# Substitutions in a nanobody against a DUF5105 protein

The target was a DUF5105 domain-containing protein from Schaalia cardiffensis. Its site consisted of helices bearing hydrophobic and charged side chains, together with a nonpolar loop.

Target sequence: MSSQSAQAETSAPSGSGANQQLVKELKEFGISPSSEQVATLLRADTELAQLENLGLDLQLLAKTFVDKISYEVSDAQVQGDTALVTIRVSIPDFNEEASRGLEEAFTQKVAESGIDPMAPDEATLIKLFSDTVNEYLASSSFPMKSDDFTVEYVRKNGTWEMKDPTDFDRALAEFMGSPQI

Starting nanobody (VHH) sequence: QVQLVESGGGLVQAGGSLRLSCAASGFSIIFAVMGWYRQAPGKQRELVAAISMLGRTNYGDSVKGRFTISRGNAKNTVYLQMNSLSVEDTAVYYCARVRVSFNLGMPESDVAYWGQGTQVTVSS

Here is the predicted structure of the unmutated complex.
């Protein structure tokens, strides 16, 4: 009986009211990386850093990536002052399908540009490529990957807090830096 | 001025290996589809291998599993690793830069620039 809010939070097995409250709190904990954090990771890749020096817009690419991250609570099990929350994180997946789609989109953009594909201007190519990468990444056609994270929350002083946010941050960073499969 | 300079050719025993290099100047290979073609005496030039700007590859049927194309963007160089060589691999090998396109079928009409070629001779 001391868990009135916890009982209401677990009364719907498909994650109704309890999930909505924890989803709100997850947004308030700022679990999504900033576009500057993503840009820093991208610049650690030597080839991307060289492309940025040639004119690739890495800041816009990072912002577009962050804008496509989504979070969904898929399960929440509350017991008194503790909760086990399963969070599905979806991010853009830079896999073989993405590479094929990017190359096809770039070929189309080159064809539409009027440049000579046999002797193209390199500055024009990097601009077209930069535009293509950002437009394709932003599109609904870009492949996504998802993973589930089980995170423990504890109630302290009347509010739910992630028990170990450092472990979650590390797990999320590994997911974002690792190719699926 | 666009140049493609092949190196690494020579004489090798059957079953041996060679690695060809193609150093490009006058353009960046980053945005190019690059390829290797070969021409044996009395035969038509044929595609050996192609690689797109994002690293997608295509191989001629007779070389699949034995040859590997790769690119070193920092060195502006394309490579062909040739393993398990046989006498039928004896040919002049040409580096090619293809029009900006992701069609890895690469008919010769799409080639913008050719290298001068390097001879590979496989002895029995």
């Amino acid at each position: 009986m001391s868990s009135q809010s916890a009982q209401a939070e677990t009364s719907a097995p498909s994650g109704s009211g309890a999930n909505q409250q924890l989803v709100k709190e997850l947004k308030e904990f700022g679990i999504s990386p900033s576009s500057e954090q993503v840009a820093t990771l991208l610049r650690a890749d030597t080839e991307l850093a060289q492309l940025e020096n040639l004119g690739l817009d890495l800041q816009l690419l990072a912002k577009t990536f962050v804008d496509k991250i989504s979070y969904e609570v898929s399960d929440a099990q509350v017991q008194g002052d503790t909760a086990l929350v399963t969070i599905r994180v979806s991010i853009p997946d830079f896999n073989e399908e993405a590479s094929r789609g990017l190359e096809e989109a770039f070929t189309q953009k080159v064809a539409e540009s009027g440049i000579d594909p046999m002797a193209p201007d390199e500055a024009t190519l990097i601009k077209l490529f930069s535009d293509t990468v950002n437009e394709y990444l932003a599109s609904s056609s870009f492949p996504m990957k998802s993973d589930d994270f089980t995170v423990e929350y504890v109630r302290k002083n009347g509010t739910w807090e992630m028990k170990d946010p450092t472990d979650f941050d590390r797990a999320l960073a590994e997911f974002m830096g690792s190719p699926q499969i | 001025q666009v140049q493609l300079v092949e190196s690494g050719g020579g004489l090798v025993q059957a079953g041996g290996s060679l690695r060809l290099s193609c150093a490009a100047s006058g353009f960046s290979i980053i945005f190019a589809v690059m390829g290797w073609y070969r021409q044996a005496p009395g035969k038509q030039r044929e595609l050996v291998a192609a690689i797109s700007m994002l690293g997608r590859t295509n191989y001629g049927d007779s070389v699949k599993g034995r040859f590997t194309i790769s690119r070193g963007n920092a060195k502006n160089t394309v490579y062909l690793q040739m393993n398990s060589l046989s006498v039928e691999d004896t040919a002049v090998y040409y580096c090619a830069r293809v029009r900006v396109s992701f069609n890895l079928g690469m008919p010769e009409s799409d080639v913008a620039y050719w290298g001068q070629g390097t001879q590979v001779t496989v002895s029995s």

Numbering is sequential along each chain and follows no antibody scheme; CDR1, CDR2 and CDR3 are the binder's three variable loops. All structures and binding effects were computed rather than measured, so they may be mistaken. Each round compared one substitution in the binder with the reference, the best design up to that point, and only improvements were carried forward.

## Round 1: R to N at position 56

In CDR2, R56 formed salt bridges with target E96 and E103 while lying against the like-charged target R100. Regarding the target, the N56 variant was predicted to be about as good a binder as the reference. Asparagine hydrogen-bonded to target E103, so relief from repulsion may have offset the lost salt bridges.

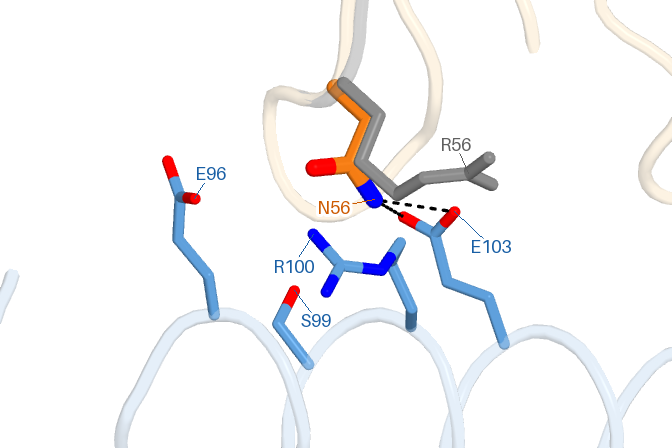
R to N at position 56, with the old side chain gray, the new one orange, and target E96, S99, R100 and E103 blue. Each close-up shows one of several predicted models, with close polar atoms joined by dashes; some don't hold up in repeat predictions, and the text doesn't count them.

## Round 2: F to S at position 102

F102 in CDR3 rested on target E103 and made a backbone hydrogen bond to target T107. The S102 variant showed better predicted binding and became the reference. Serine had no consistent target contact in this model, and binder R56 lost its salt bridge to target E96. These losses did not explain the gain, although a bulky ring may have suited the acidic surface poorly.

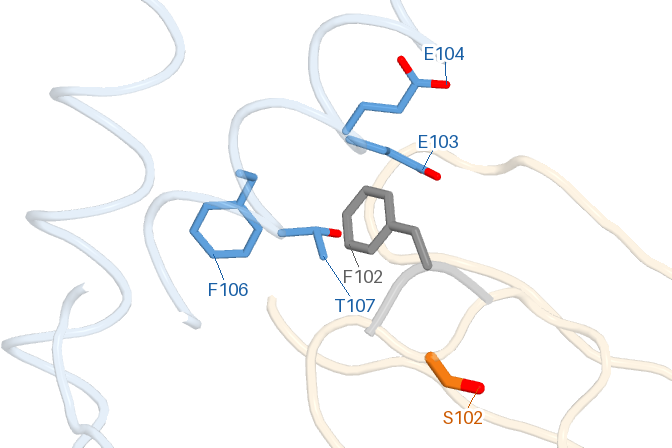
F to S at position 102, beside target E103, E104, F106 and T107.

## Round 3: M to L at position 53

M53 in CDR2 lay against the rings of target F106 and F129. The computed affinity of the L53 variant, set against the reference, came out about even. Leucine reached both rings and apparently served the same hydrophobic role, although binder V100 lost contact with target P117, P120 and L125.

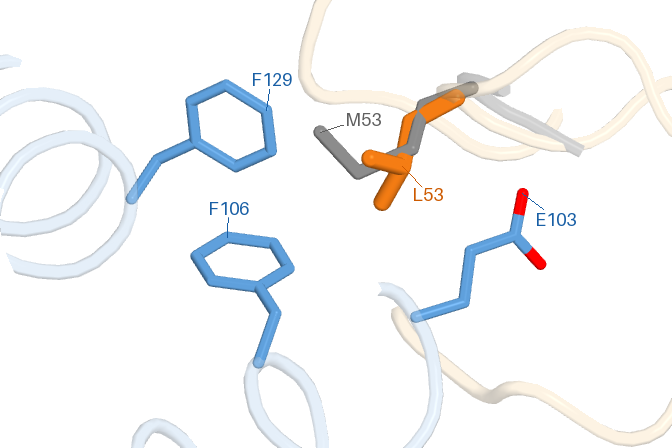
M to L at position 53, with target E103, F106 and F129.

## Round 4: I to V at position 30

I30 in CDR1 touched target L51. As far as predicted binding went, valine here was neutral. It kept the same contact, which suggested that the extra carbon of isoleucine added little.

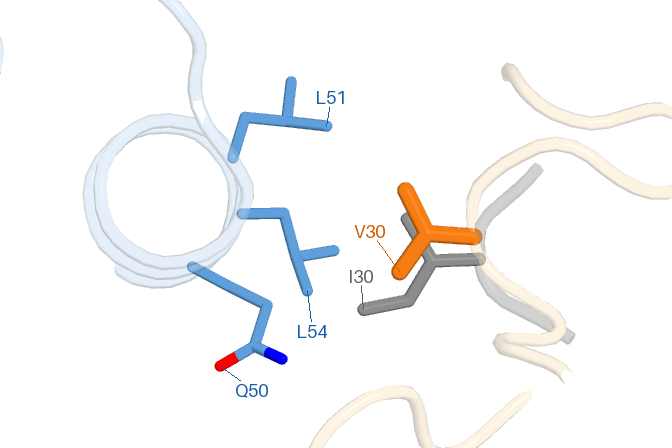
I to V at position 30, near target Q50, L51 and L54.

## Round 5: S to H at position 109

S109 in CDR3 only grazed target M118. The H109 variant was modelled as roughly as good a binder as the reference. Histidine stayed just as peripheral, probably explaining the tolerance. Elsewhere, binder V100 exchanged target P120 for F106, and binder S102 engaged target E104 and T107, without net benefit.

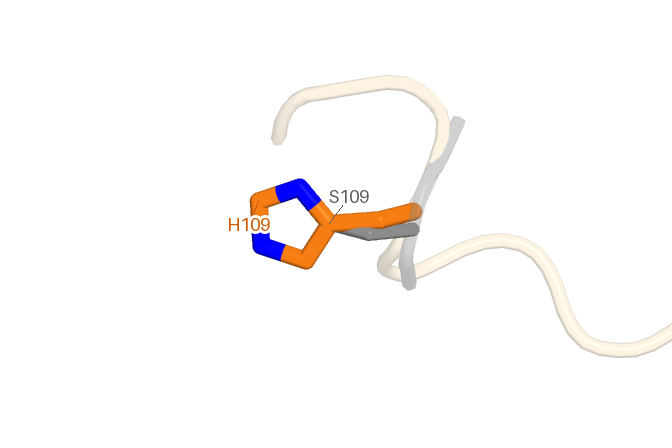
S to H at position 109, with no target residue near enough to be drawn.

## Round 6: M to R at position 53

Arginine replaced the binder methionine that contacted target F106 and F129. The R53 variant showed poorer predicted binding. It kept target F106 and formed a salt bridge with E103, but no longer reached F129. Placing a charge beside aromatic rings probably cost more than was recovered, even with a restored salt bridge between binder R56 and target E96.

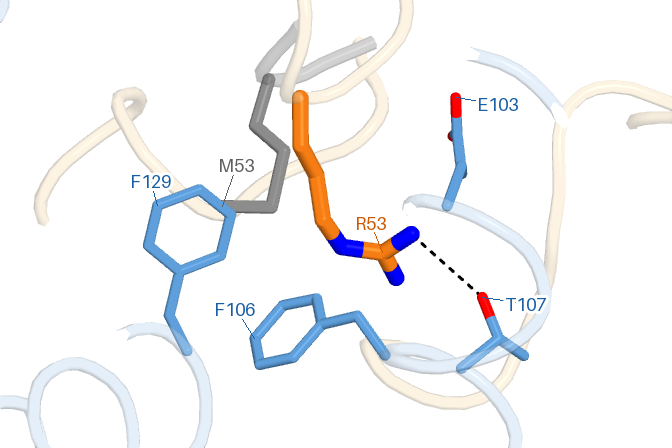
M to R at position 53, among target E103, F106, T107 and F129.

## Round 7: R to F at position 99

R99 in CDR3 leaned on P117 and M118 of the target loop. The predicted affinity of the F99 variant came out ahead of the reference, and the substitution was carried forward.

The ring nestled among target V110, I115, P117, P120 and L125, a nonpolar cluster that likely suited phenylalanine better than a charged side chain. The wider interface shifted too: binder F31 and V100 gained contact with target F106, while backbone hydrogen bonds from binder S28 to target E122 and binder V100 to target P117 disappeared.

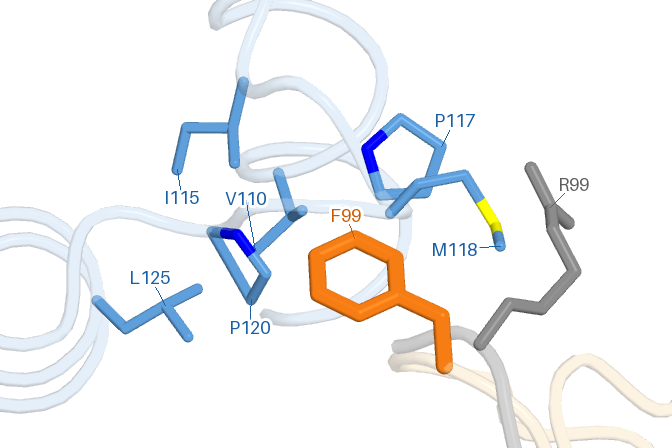
R to F at position 99, with target V110, I115, P117, M118, P120 and L125.

## Round 8: S to A at position 101

S101 in CDR3 made only glancing contact with target T107. For modelled binding, alanine was detrimental. It settled against that threonine, but binder F99 lost target V110, P120 and L125 while gaining M118. The serine may have supported a loop shape that seated the nearby ring.

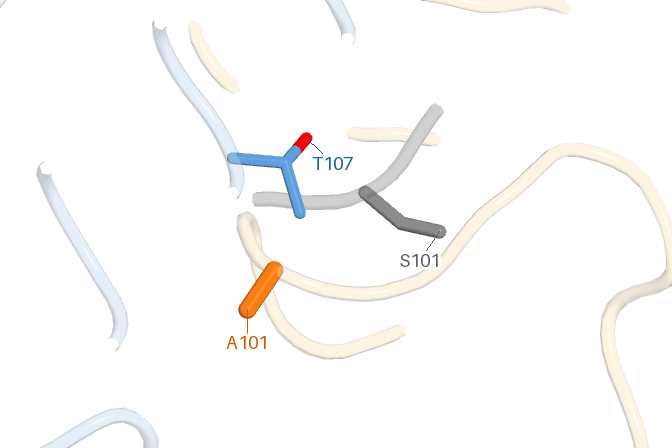
S to A at position 101, next to target T107.

## Round 9: Y to F at position 113

Y113 in CDR3 lay against target M118 and hydrogen-bonded to its backbone. The F113 variant was predicted to bind about as well as the reference. The ring contact survived without the hydroxyl, suggesting that the hydrogen bond contributed little.

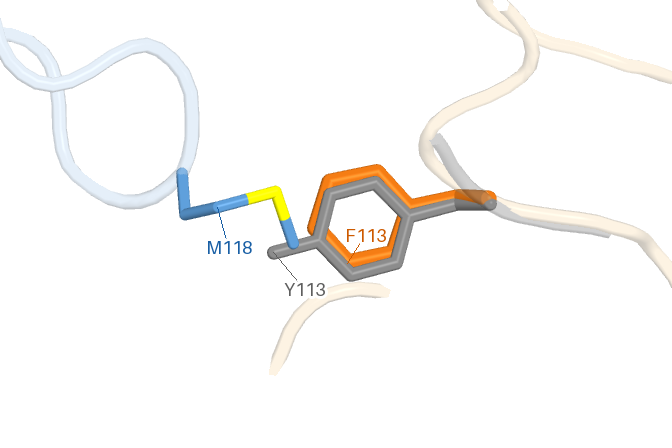
Y to F at position 113, beside target M118.

## Round 10: M to I at position 53

In the current reference, binder M53 touched target E103, F106 and F129. The I53 variant showed far poorer computed binding. Isoleucine touched the same residues, so the contacts offered no explanation. Since leucine had been tolerated in an earlier reference, branching right beside the backbone may have been the difficulty.

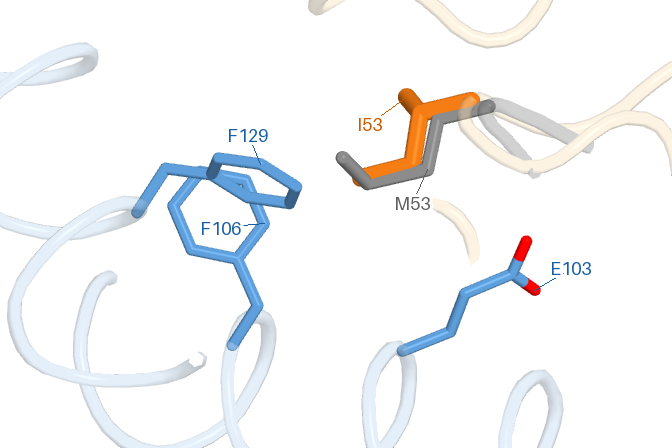
M to I at position 53, with target E103, F106 and F129.

## Round 11: R to K at position 56

Binder R56 now stretched along target E96, S99 and R100 and formed a salt bridge with target E103. The expected affinity of the K56 variant came out far behind the reference. No reliable bound arrangement emerged, leaving its contacts unknown. Charge alone seemed insufficient: arginine and the earlier asparagine both have flat hydrogen-bonding end groups, which may have suited target E103 better.

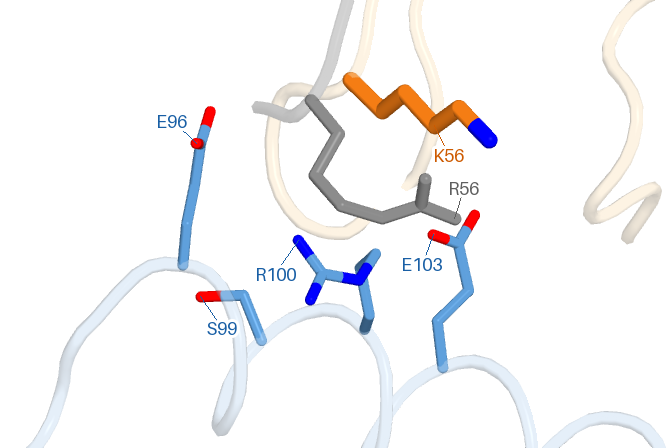
R to K at position 56, with target E96, S99, R100 and E103.

## Round 12: L to F at position 54

Binder L54 in CDR2 fitted against target S99, L102 and E103, with a backbone hydrogen bond to that glutamate. As far as predicted binding went, phenylalanine was strongly detrimental. It reached target F129 but lost S99 and the hydrogen bond, while binder S102 lost the contacts it had by then with target E103, E104 and T107. The larger ring probably displaced the binder along this helix.

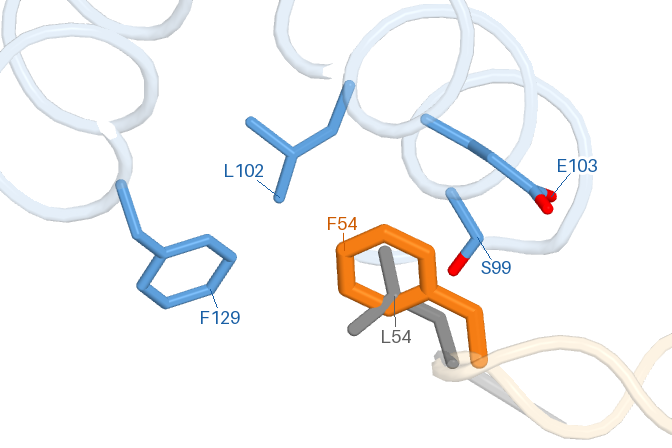
L to F at position 54, among target S99, L102, E103 and F129.

## Round 13: L to D at position 54

Aspartate replaced the same binder leucine, which sat against target S99, L102 and E103. The D54 variant was predicted to be a far worse binder than the reference. It could not be placed on the target with confidence. Plausibly, it both removed hydrophobic contact and brought a negative charge close to target E103.

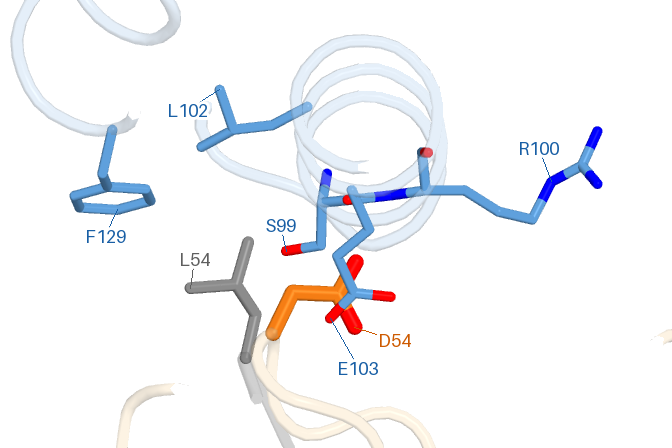
L to D at position 54, overlaid on the earlier design's pose, with target S99, R100, L102, E103 and F129.

## Round 14: A to D at position 112

A112 in CDR3 only brushed target M118. The D112 variant showed better predicted binding and became the reference. Aspartate also scarcely met that methionine. Elsewhere, binder V2 gained target M118, binder L54 took over target F129 from binder M53, and binder F99 lost target V110. The cause was unclear, though an indirect effect on loop shape was possible.

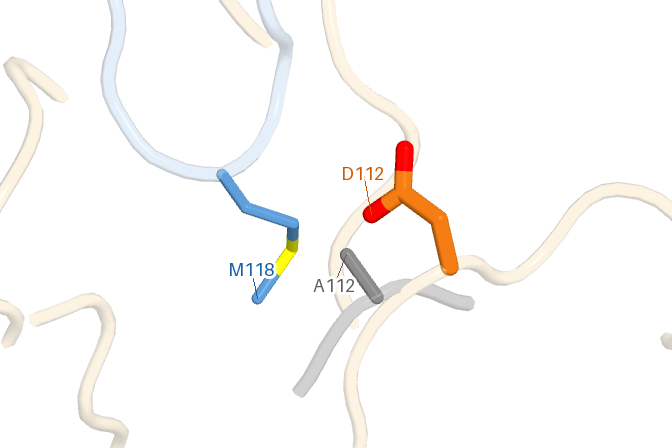
A to D at position 112, near target M118.

## Round 15: S to I at position 101

Binder S101 still lay just within reach of target T107. The computed affinity of the I101 variant, set against the reference, came out behind. Isoleucine made no firmer contact, and binder framework residues V2 and N73 lost target M118 and E47, respectively, although binder M53 regained target F129. Together with the alanine result, this suggested that the loop preferred a small polar residue here.

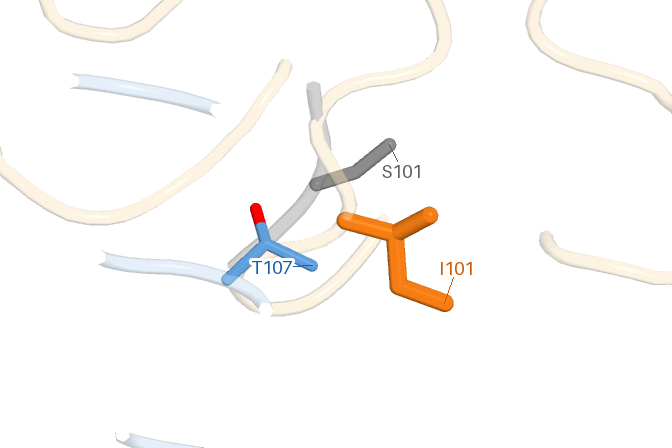
S to I at position 101, beside target T107.

## Round 16: I to N at position 30

Binder I30, resting on target L51, was exchanged for polar asparagine. For predicted binding, the substitution was neutral. The contact became marginal, so this hydrophobic pairing probably carried little of the interface.

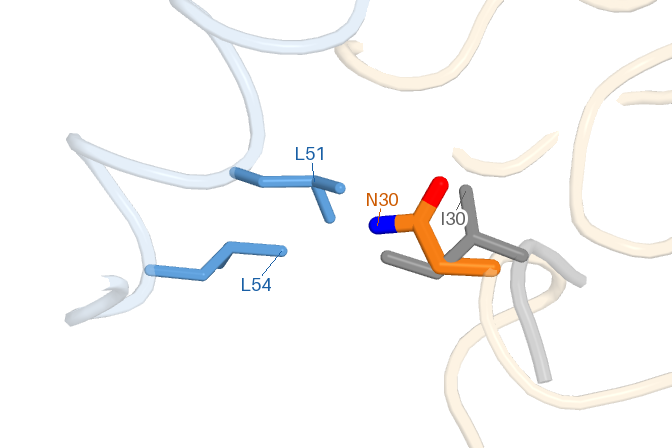
I to N at position 30, with target L51 and L54.

## Round 17: Y to V at position 113

Binder Y113 lay on target M118, by now without its hydrogen bond. The V113 variant was expected to be about as good a binder as the reference. Valine retained the contact, implying that an aromatic ring was unnecessary.

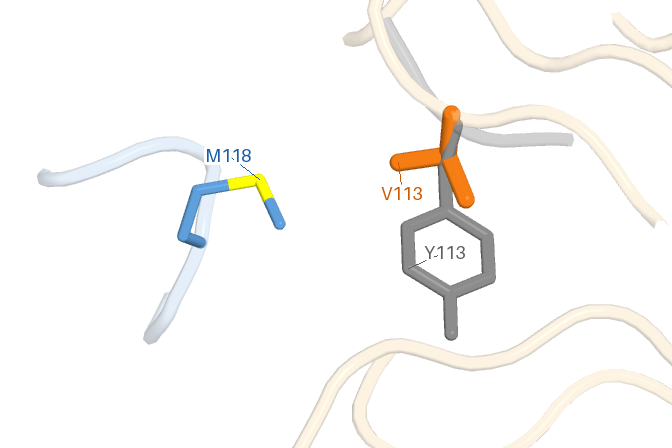
Y to V at position 113, next to target M118.

## The design with S102, F99 and D112

The best design combined F to S at position 102, R to F at position 99 and A to D at position 112. It was predicted to bind far better than the start, with moderate confidence in the modelled interface.

Final sequence: QVQLVESGGGLVQAGGSLRLSCAASGFSIIFAVMGWYRQAPGKQRELVAAISMLGRTNYGDSVKGRFTISRGNAKNTVYLQMNSLSVEDTAVYYCARVFVSSNLGMPESDVDYWGQGTQVTVSS

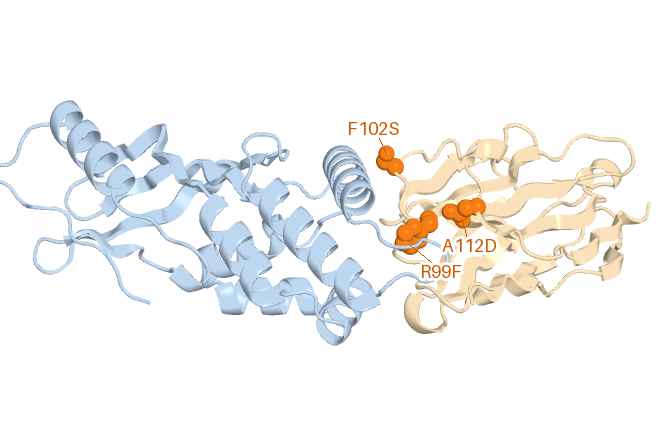
The whole final complex, with the target pale blue, the binder pale orange and the side chains that differ from the start as orange spheres.

## What this target wanted from a binder

The predictions favored a closely fitted CDR2 around target E103, which received a hydrogen bond from binder S52, a backbone hydrogen bond from L54 and a salt bridge from R56. They supported methionine or leucine at binder position 53, leucine at 54 and arginine at 56, where asparagine was tolerated in the starting design.

In CDR3, they favored phenylalanine at 99 against the target's nonpolar loop, serines at 101 and 102, and aspartate at 112. Binder F31 and V100 supplied further hydrophobic contacts but were never varied, while positions 30, 109 and 113 tolerated every substitution tried.

The choices to avoid in the binder, according to the predictions, were arginine or isoleucine at 53, phenylalanine or aspartate at 54, lysine at 56, and nonpolar replacements at 101.